Changing a minibinder against Flavobacterium arsenate reductase

The target is arsenate reductase from Flavobacterium.

Target sequence: MIEVLHNPRCGKSRNCLAFLDEKNIEYTIVKYLENPLDTNEIEILLKKLNLEPIDLIRQKEPIWIENYKGKKLSRKELIKVIQKNPILIERPIVISKNYAVIARDLSKSEVLFNKVLGNQS

Starting binder: GVVRIVERAGRGELSSRELDRRLRRVARAALRRGELDELEEMLTDMYVEAYARGSSRENRLYLAAIARMIYILQVEPLQ

Predicted starting complex, target first:
């Protein structure tokens, strides 16, 4: 089952859902702002994304700039920052069993979507 | 628009309630026009720029108003 970390206020996040709908792909929505991911879930997400925690963080957010920018934080500390501040998570994210992709650019994301969705054609 | 509102807030010219009312009006208009992403991006760029200017009282109030607007756009109901 495909999961999507979705923020309905984000146009790119909505565009991602429209793309999946057009392709008749079943998915569930993860309301990560209402039900934040715990540290284990963030670790699993990062593994599926093949990213370091800093690459998941929206670094222009006031919370990040005021409280964390310029500080030398360990990997574990960064994951805790993400857990405490779910708005920092880049969105949308499309998640399959083994892979995930940050799907902000639909032209670029279509290639990555095919990999995440297991579509080789 | 929003630039004037946050500048007035920085100068201490708006109560918290009046600031919120004006910011929400802008947010609802942006929602109707489908421009929430553009507005949020502009505001985050403004925040980054203003943060570099330092910690004067006026600038701290200005930064707080921008952050409040970003929060309204990201989280709060707009209907």
């Amino acid at each position: 089952m495909i999961e999507v970390l979705h923020n309905p206020r984000c146009g790119k996040s909505r565009n991602c859902l429209a793309f999946l709908d057009e392709k008749n792909i079943e998915y569930t929505i993860v309301k990560y702002l209402e039900n934040p991911l715990d540290t284990n879930e963030i670790e699993i997400l990062l593994k599926k994304l093949n990213l370091e925690p800093i690459d998941l963080i929206r670094q222009k957010e006031p919370i990040w700039i005021e409280n964390y920018k310029g500080k030398k934080l360990s990997r574990k500390e960064l994951i805790k920052v993400i857990q405490k501040n779910p708005i920092l998570i880049e969105r949308p994210i499309v998640i399959s069993k083994n892979y995930a992709v940050i799907a902000r650019d639909l032209s670029k994301s279509e290639v990555l979507f095919n990999k995440v969705l297991g579509n080789q054609s | 628009g929003v630039v004037r509102i946050v500048e007035r807030a920085g100068r201490g010219e708006l109560s918290s309630r009046e600031l919120d009312r004006r910011l929400r009006r802008v947010a609802r208009a942006a929602l109707r026009r489908g421009e929430l992403d553009e507005l949020e991006e502009m505001l985050t760029d403004m925040y980054v720029e203003a943060y570099a200017r330092g910690s004067s009282r006026e600038n701290r109030l200005y930064l707080a108003a921008i952050a409040r607007m970003i929060y309204i756009l990201q989280v709060e109901p707009l209907q």

All structures and effects on binding described here come from computation, not from measurement.

The first mutant, A67V in the binder's fourth helix, is predicted to leave binding about the same. The alanine rests against the target's P62, and so does the valine. There seems to be room for a slightly larger nonpolar side chain but no reward for it, so A67 stays.

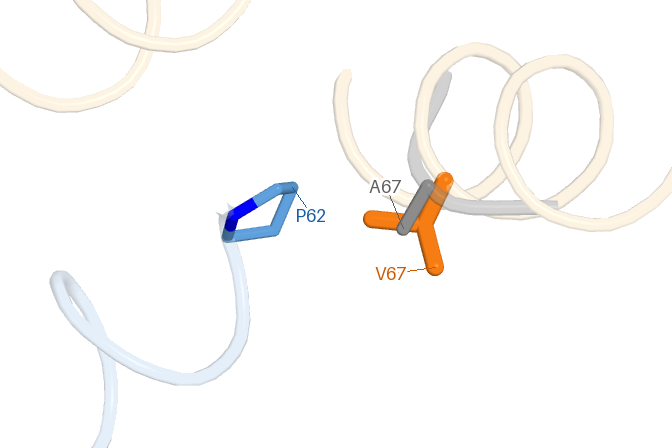
A67V beside the target's P62, with the old side chain in gray, the new one in orange and target residues in blue. Only one of the repeated predictions is pictured each time, with dashes for its possible hydrogen bonds; a bond that most other predictions lack is treated as absent in the text.

V48F, in the third helix, is computed to be unfavorable. The valine lies against the target's K60, whereas the phenylalanine mutant cannot be placed reliably on the target. An aromatic ring may be too bulky for the space beside that lysine, and V48 is retained.

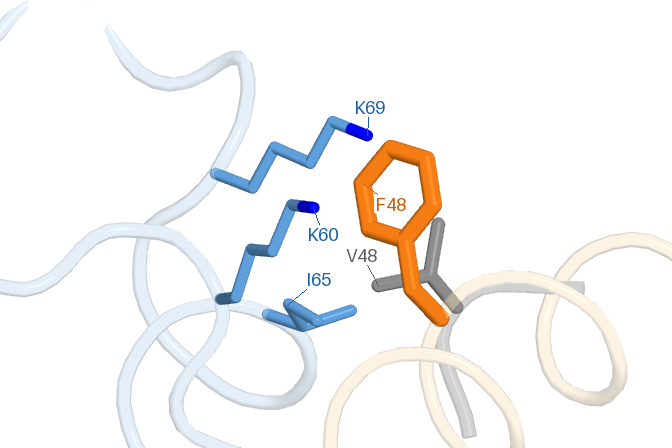
V48F with the target's K60, I65 and K69.

Changing the C-terminal loop with L78G gives a predicted loss. The leucine leans on the target's R9, and with glycine the binding arrangement becomes uncertain. Glycine has no side chain to cover the arginine and makes a backbone more flexible, either of which could account for the result. The leucine stays.

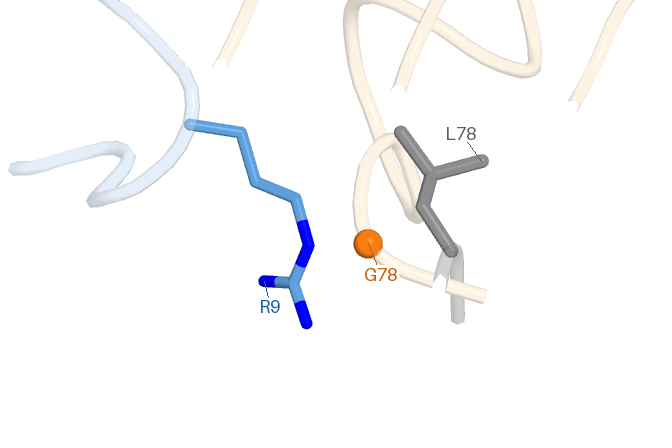
L78G next to the target's R9.

Q74E, in the fourth helix, is predicted to improve binding. The glutamine hydrogen bonds to the target's E61 and touches its I87. Glutamate keeps the I87 contact and forms a salt bridge with the target's R58. It also puts a negative charge near E61, but the new ion pair apparently outweighs that repulsion. This mutant becomes the best design so far.

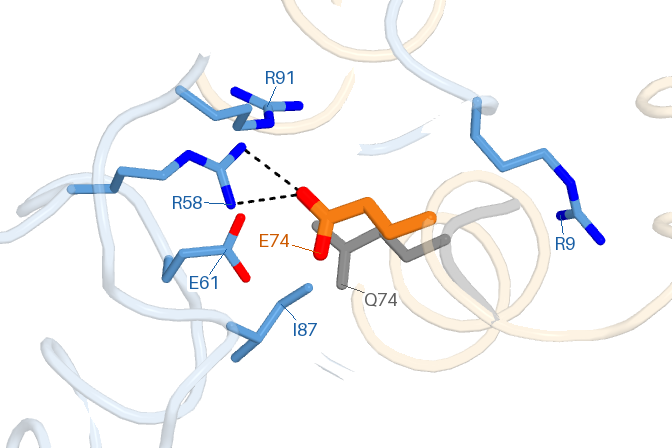
Q74E among the target's R9, R58, E61, I87 and R91.

With D37T, in the third helix, there is a large predicted loss. The aspartate sits against the target's G11 and hydrogen bonds to the backbone of G11 and K12, while the threonine mutant has no dependable bound structure. Backbone NH groups at the start of a helix are good partners for a carboxylate, and a shorter, neutral side chain probably cannot fill that role. The change is dropped.

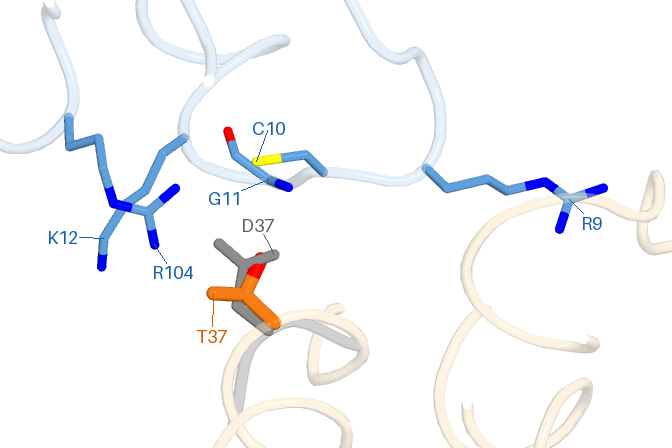
D37T overlaid on the earlier design's pose, with the target's R9, C10, G11, K12 and R104.

One position earlier, L36D is computed to be favorable. The leucine's contact with the target's R9 gives way to a salt bridge between the aspartate and the target's R14. Elsewhere, the binder's V75 picks up a backbone hydrogen bond to R9. An acid seems to suit this arginine-rich patch better than a hydrophobic group, and D36 is carried forward.

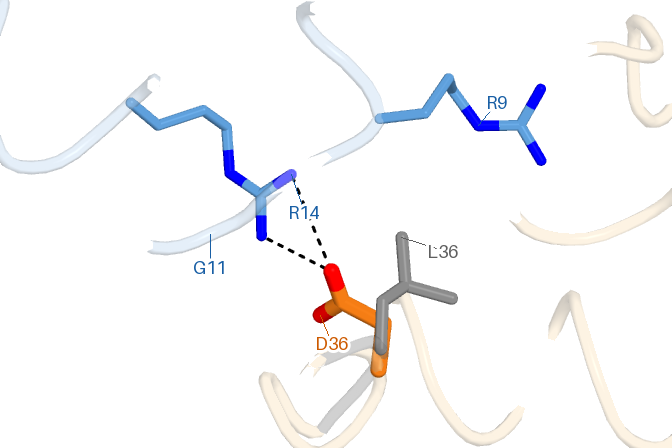
L36D with the target's R9, G11 and R14.

The next mutant pairs G34N, in the loop before the third helix, with E40F in that helix, for a predicted gain. The glycine has no stable partner, while the asparagine hydrogen bonds to the target's R14. The binder's E40 forms salt bridges with the target's R58 and R91 but also lies near the target's acidic E61. Phenylalanine instead lies against R58 and E61 without bringing a charge.

Other binder residues gain contacts too: E74 pairs with the target's R91, L31 meets its R9, and D36 hydrogen bonds to its G11 backbone. Removing E40 may relieve a crowd of negative charges while E74 serves the arginines, but neither change is tested alone, so the credit cannot be divided. Both are kept.

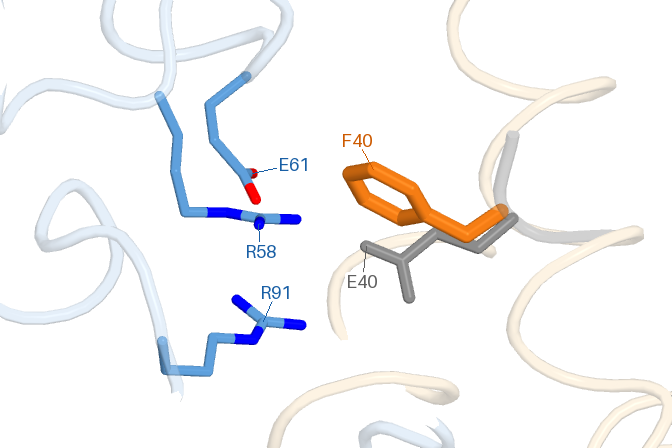
E40F with the target's R58, E61 and R91.

V6L, in the first helix, is computed to be neutral. Neither valine nor leucine makes a lasting contact with the target, which fits the result, and the change is not adopted.

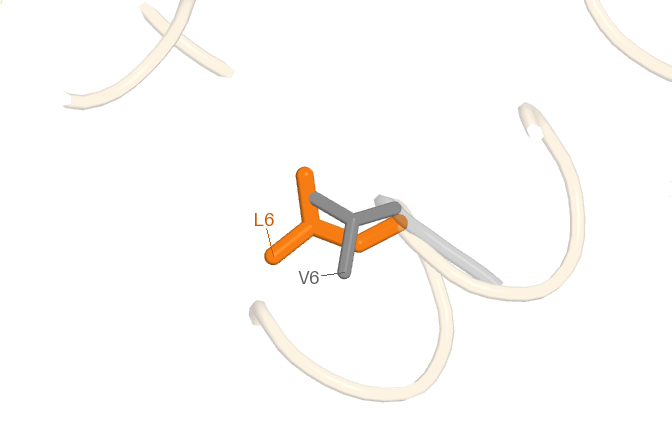
V6L, with no target residue near enough to draw.

In the third helix, T44A brings a predicted gain. Threonine and alanine both sit against the target's K60, so the contacts do not explain the difference. Alanine's greater tendency to form a helix is one possible reason. A44 joins the best design so far.

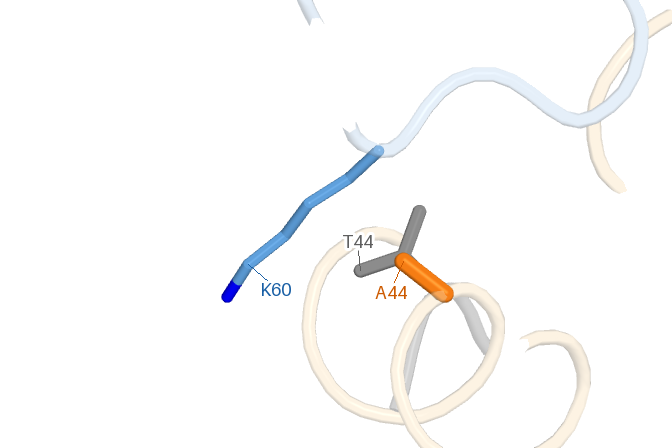
T44A beside the target's K60.

Together, Y51R in the third helix and L73F in the fourth are predicted to impair binding severely. The arginine keeps the tyrosine's contacts with the target's I65 and E66 and adds a salt bridge to E66. The binder's L73 only grazes the target's R9, while F73 makes a backbone hydrogen bond to it. The binder's Y47 also gains packing and a hydrogen bond with E66, and its D37 pairs with the target's R104.

Against those additions, D37 loses its hydrogen bond to the target's K12 backbone, and the binder's D45 loses its salt bridge to the target's K60. These interactions, or the aromatic ring at position 51, may be worth more than everything gained. The blame cannot be assigned to one change, and both are discarded.

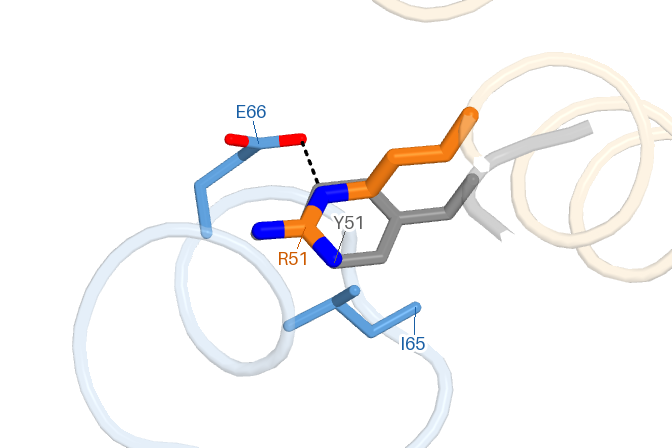
Y51R with the target's I65 and E66.

V6L comes up again, now on the design containing A44, and makes no appreciable difference to predicted binding. Position 6 still has no steady partner on the target with either side chain, so it remains valine.

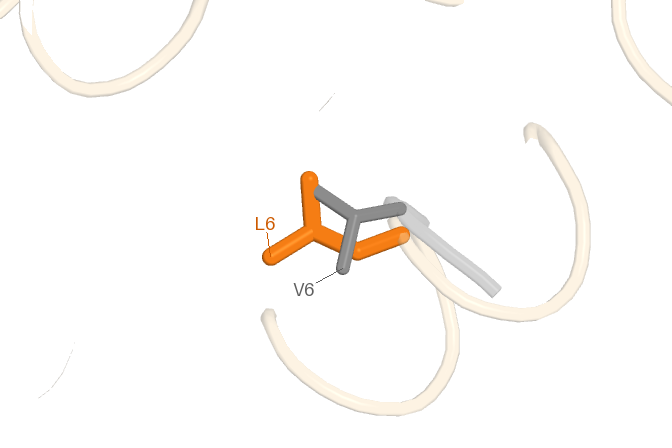
V6L in the binder, with no target residue within drawing range.

For L61R, in the fourth helix, predicted binding is essentially unchanged. Swapping a hydrophobic residue for a charged one is chemically drastic, but neither engages the target in a consistent way. L61 stays.

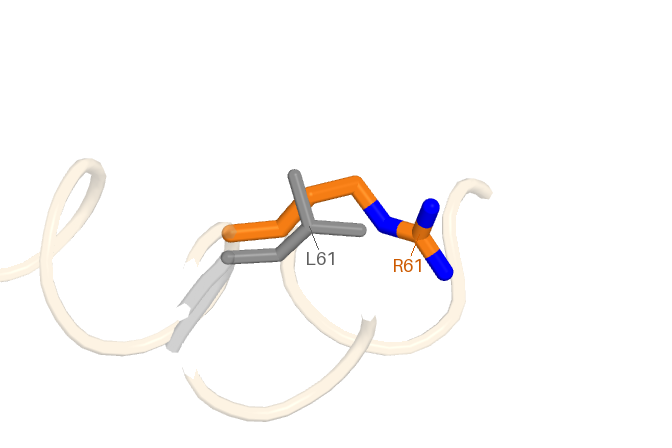
L61R, with no target residue close enough to appear.

Combining Y47W and Y51N, both in the third helix, is computed to be strongly unfavorable. The tryptophan covers the target's P62 and I65 as Y47 does, and reaches E66 as well, but the asparagine gives up Y51's hold on I65 and E66. The binder's A67 also comes away from P62. Its D37 trades the hydrogen bond to the target's K12 backbone for packing against K12 and a salt bridge with the target's R104.

Lost packing at position 51, a shift forced by the larger ring at 47, or both could be responsible. D37 changes partners much as it does in the Y51R and L73F mutant, which suggests that reaching R104 is no substitute for the backbone bond. Neither change is kept.

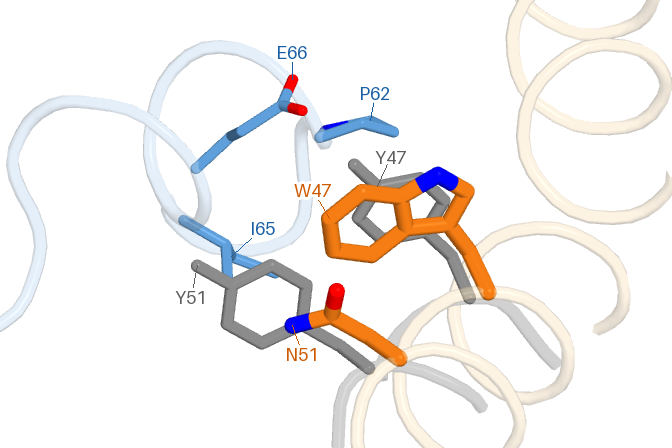
Y47W and Y51N with the target's P62, I65 and E66.

D45S in the third helix, made along with E76R in the C-terminal loop, produces a large predicted loss. Beforehand, D45 forms a salt bridge with the target's K60, and E76 makes a backbone hydrogen bond to the target's R9. Afterward, the complex is too uncertain to read contacts from. Serine cannot supply the ion pair, and an arginine near R9 may be repelled, so either change could be at fault. Both acids are retained.

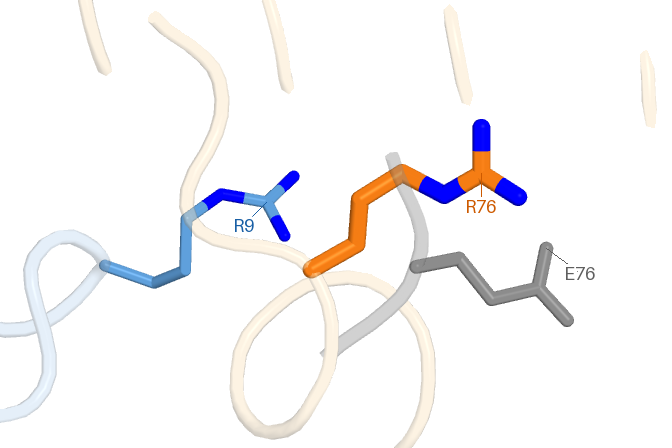
E76R superimposed on the earlier design's pose, beside the target's R9.

Y71R, in the fourth helix, is predicted to improve binding. The tyrosine has no persistent contact with the target, and the arginine merely brushes the target's I87. So light a touch does not explain the gain. R71 becomes part of the best design so far.

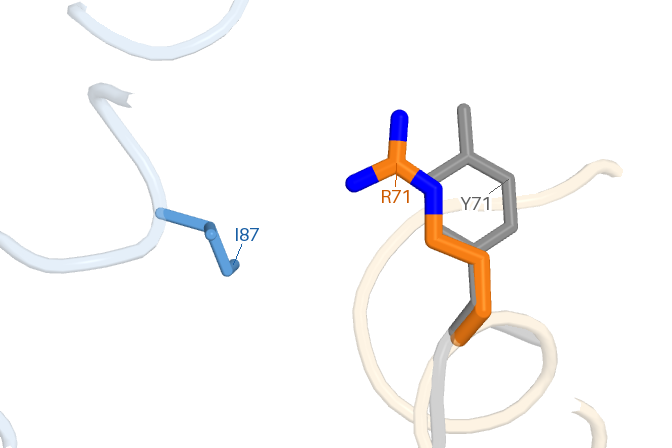
Y71R near the target's I87.

In the second helix, L31Q is computed to be unfavorable. The leucine packs against the target's R9, whereas the glutamine only skims P8, R9 and R14 on the target. The binder's D37 gains contact with the target's K12 but loses its hydrogen bond to the G11 backbone. A nonpolar side chain along R9 may help seat this whole region, and L31 stays.

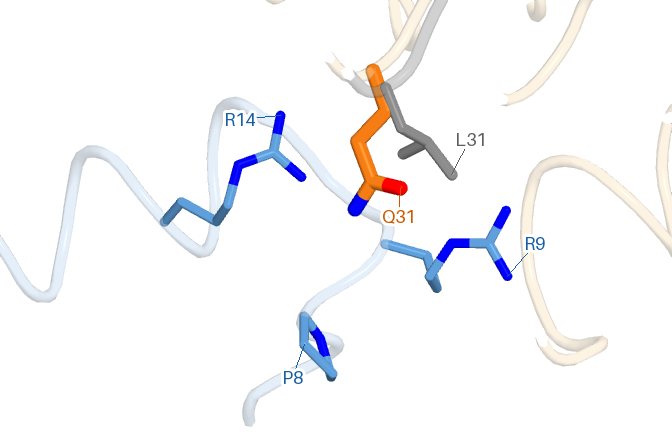
L31Q with the target's P8, R9 and R14.

Y47M, in the third helix, is predicted to impair binding greatly. The tyrosine lies over the target's P62 and I65, and with methionine no convincing bound arrangement emerges. Aromatic rings stack well on proline, and a flexible chain probably cannot replace that flat surface. The change is rejected.

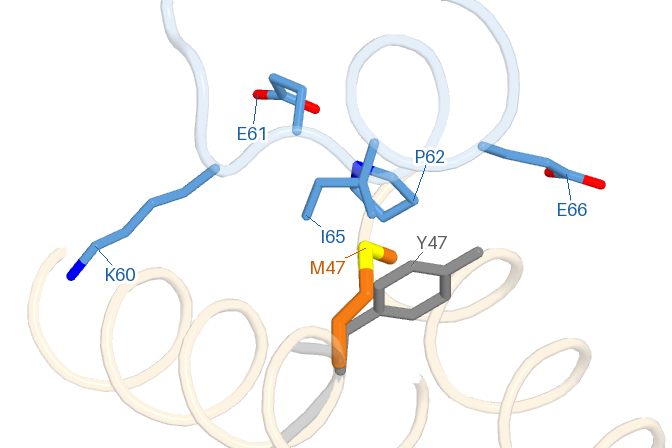
Y47M placed on the earlier design's pose, with the target's K60, E61, P62, I65 and E66.

The best design overall carries G34N, L36D, E40F, T44A, Y71R and Q74E. It shows a large predicted gain over the starting binder, and its interface is modelled with confidence.

Final binder: GVVRIVERAGRGELSSRELDRRLRRVARAALRRNEDDELFEMLADMYVEAYARGSSRENRLYLAAIARMIRILEVEPLQ

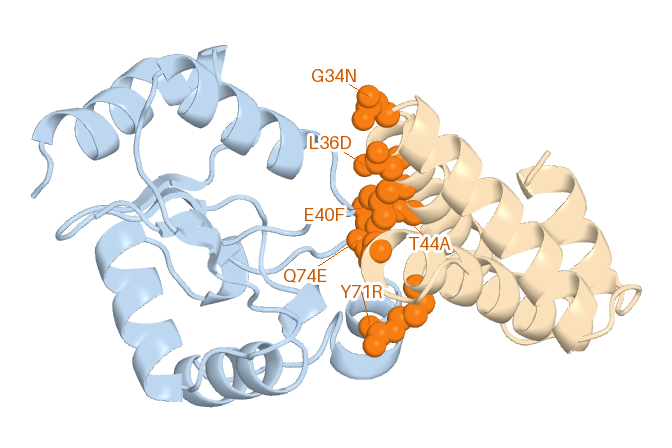
The whole final complex, with the target in pale blue, the binder in pale orange and side chains that differ from the start as orange spheres.

For this target, the predictions favor acids placed against its basic residues and accessible backbone. On the binder, that means D36 for the target's R14, D37 for the backbone of G11 and K12, and E74 for R58 and R91. The binder's E41 and D45 both pair with the target's K60, although neither is tested alone. More acid is not always preferred: phenylalanine at binder position 40, near the target's E61, is favored over glutamate when it arrives together with N34.

The predictions also favor well-fitted packing. The binder's Y47 and Y51 cover the target's P62, I65 and E66, with A67 and I70 alongside on P62. Small side chains, A44 and V48, suit the surface facing the target's K60. The target's R9 is held by the binder's L31 and L78 and by backbone hydrogen bonds from the end of the fourth helix and the loop after it. Arginine is favored at binder position 71 for no clear structural reason, while the changes tried at 6, 61 and 67 make little difference.

The single changes the predictions argue against are threonine at 37 and methionine at 47 above all, followed by a bulky ring at 48, glutamine at 31 and glycine at 78. They also strongly disfavor both double mutants that replace Y51, and the one that removes the acids at 45 and 76. New contacts deserve caution whenever they come with D37 losing part of its grip on the target's backbone.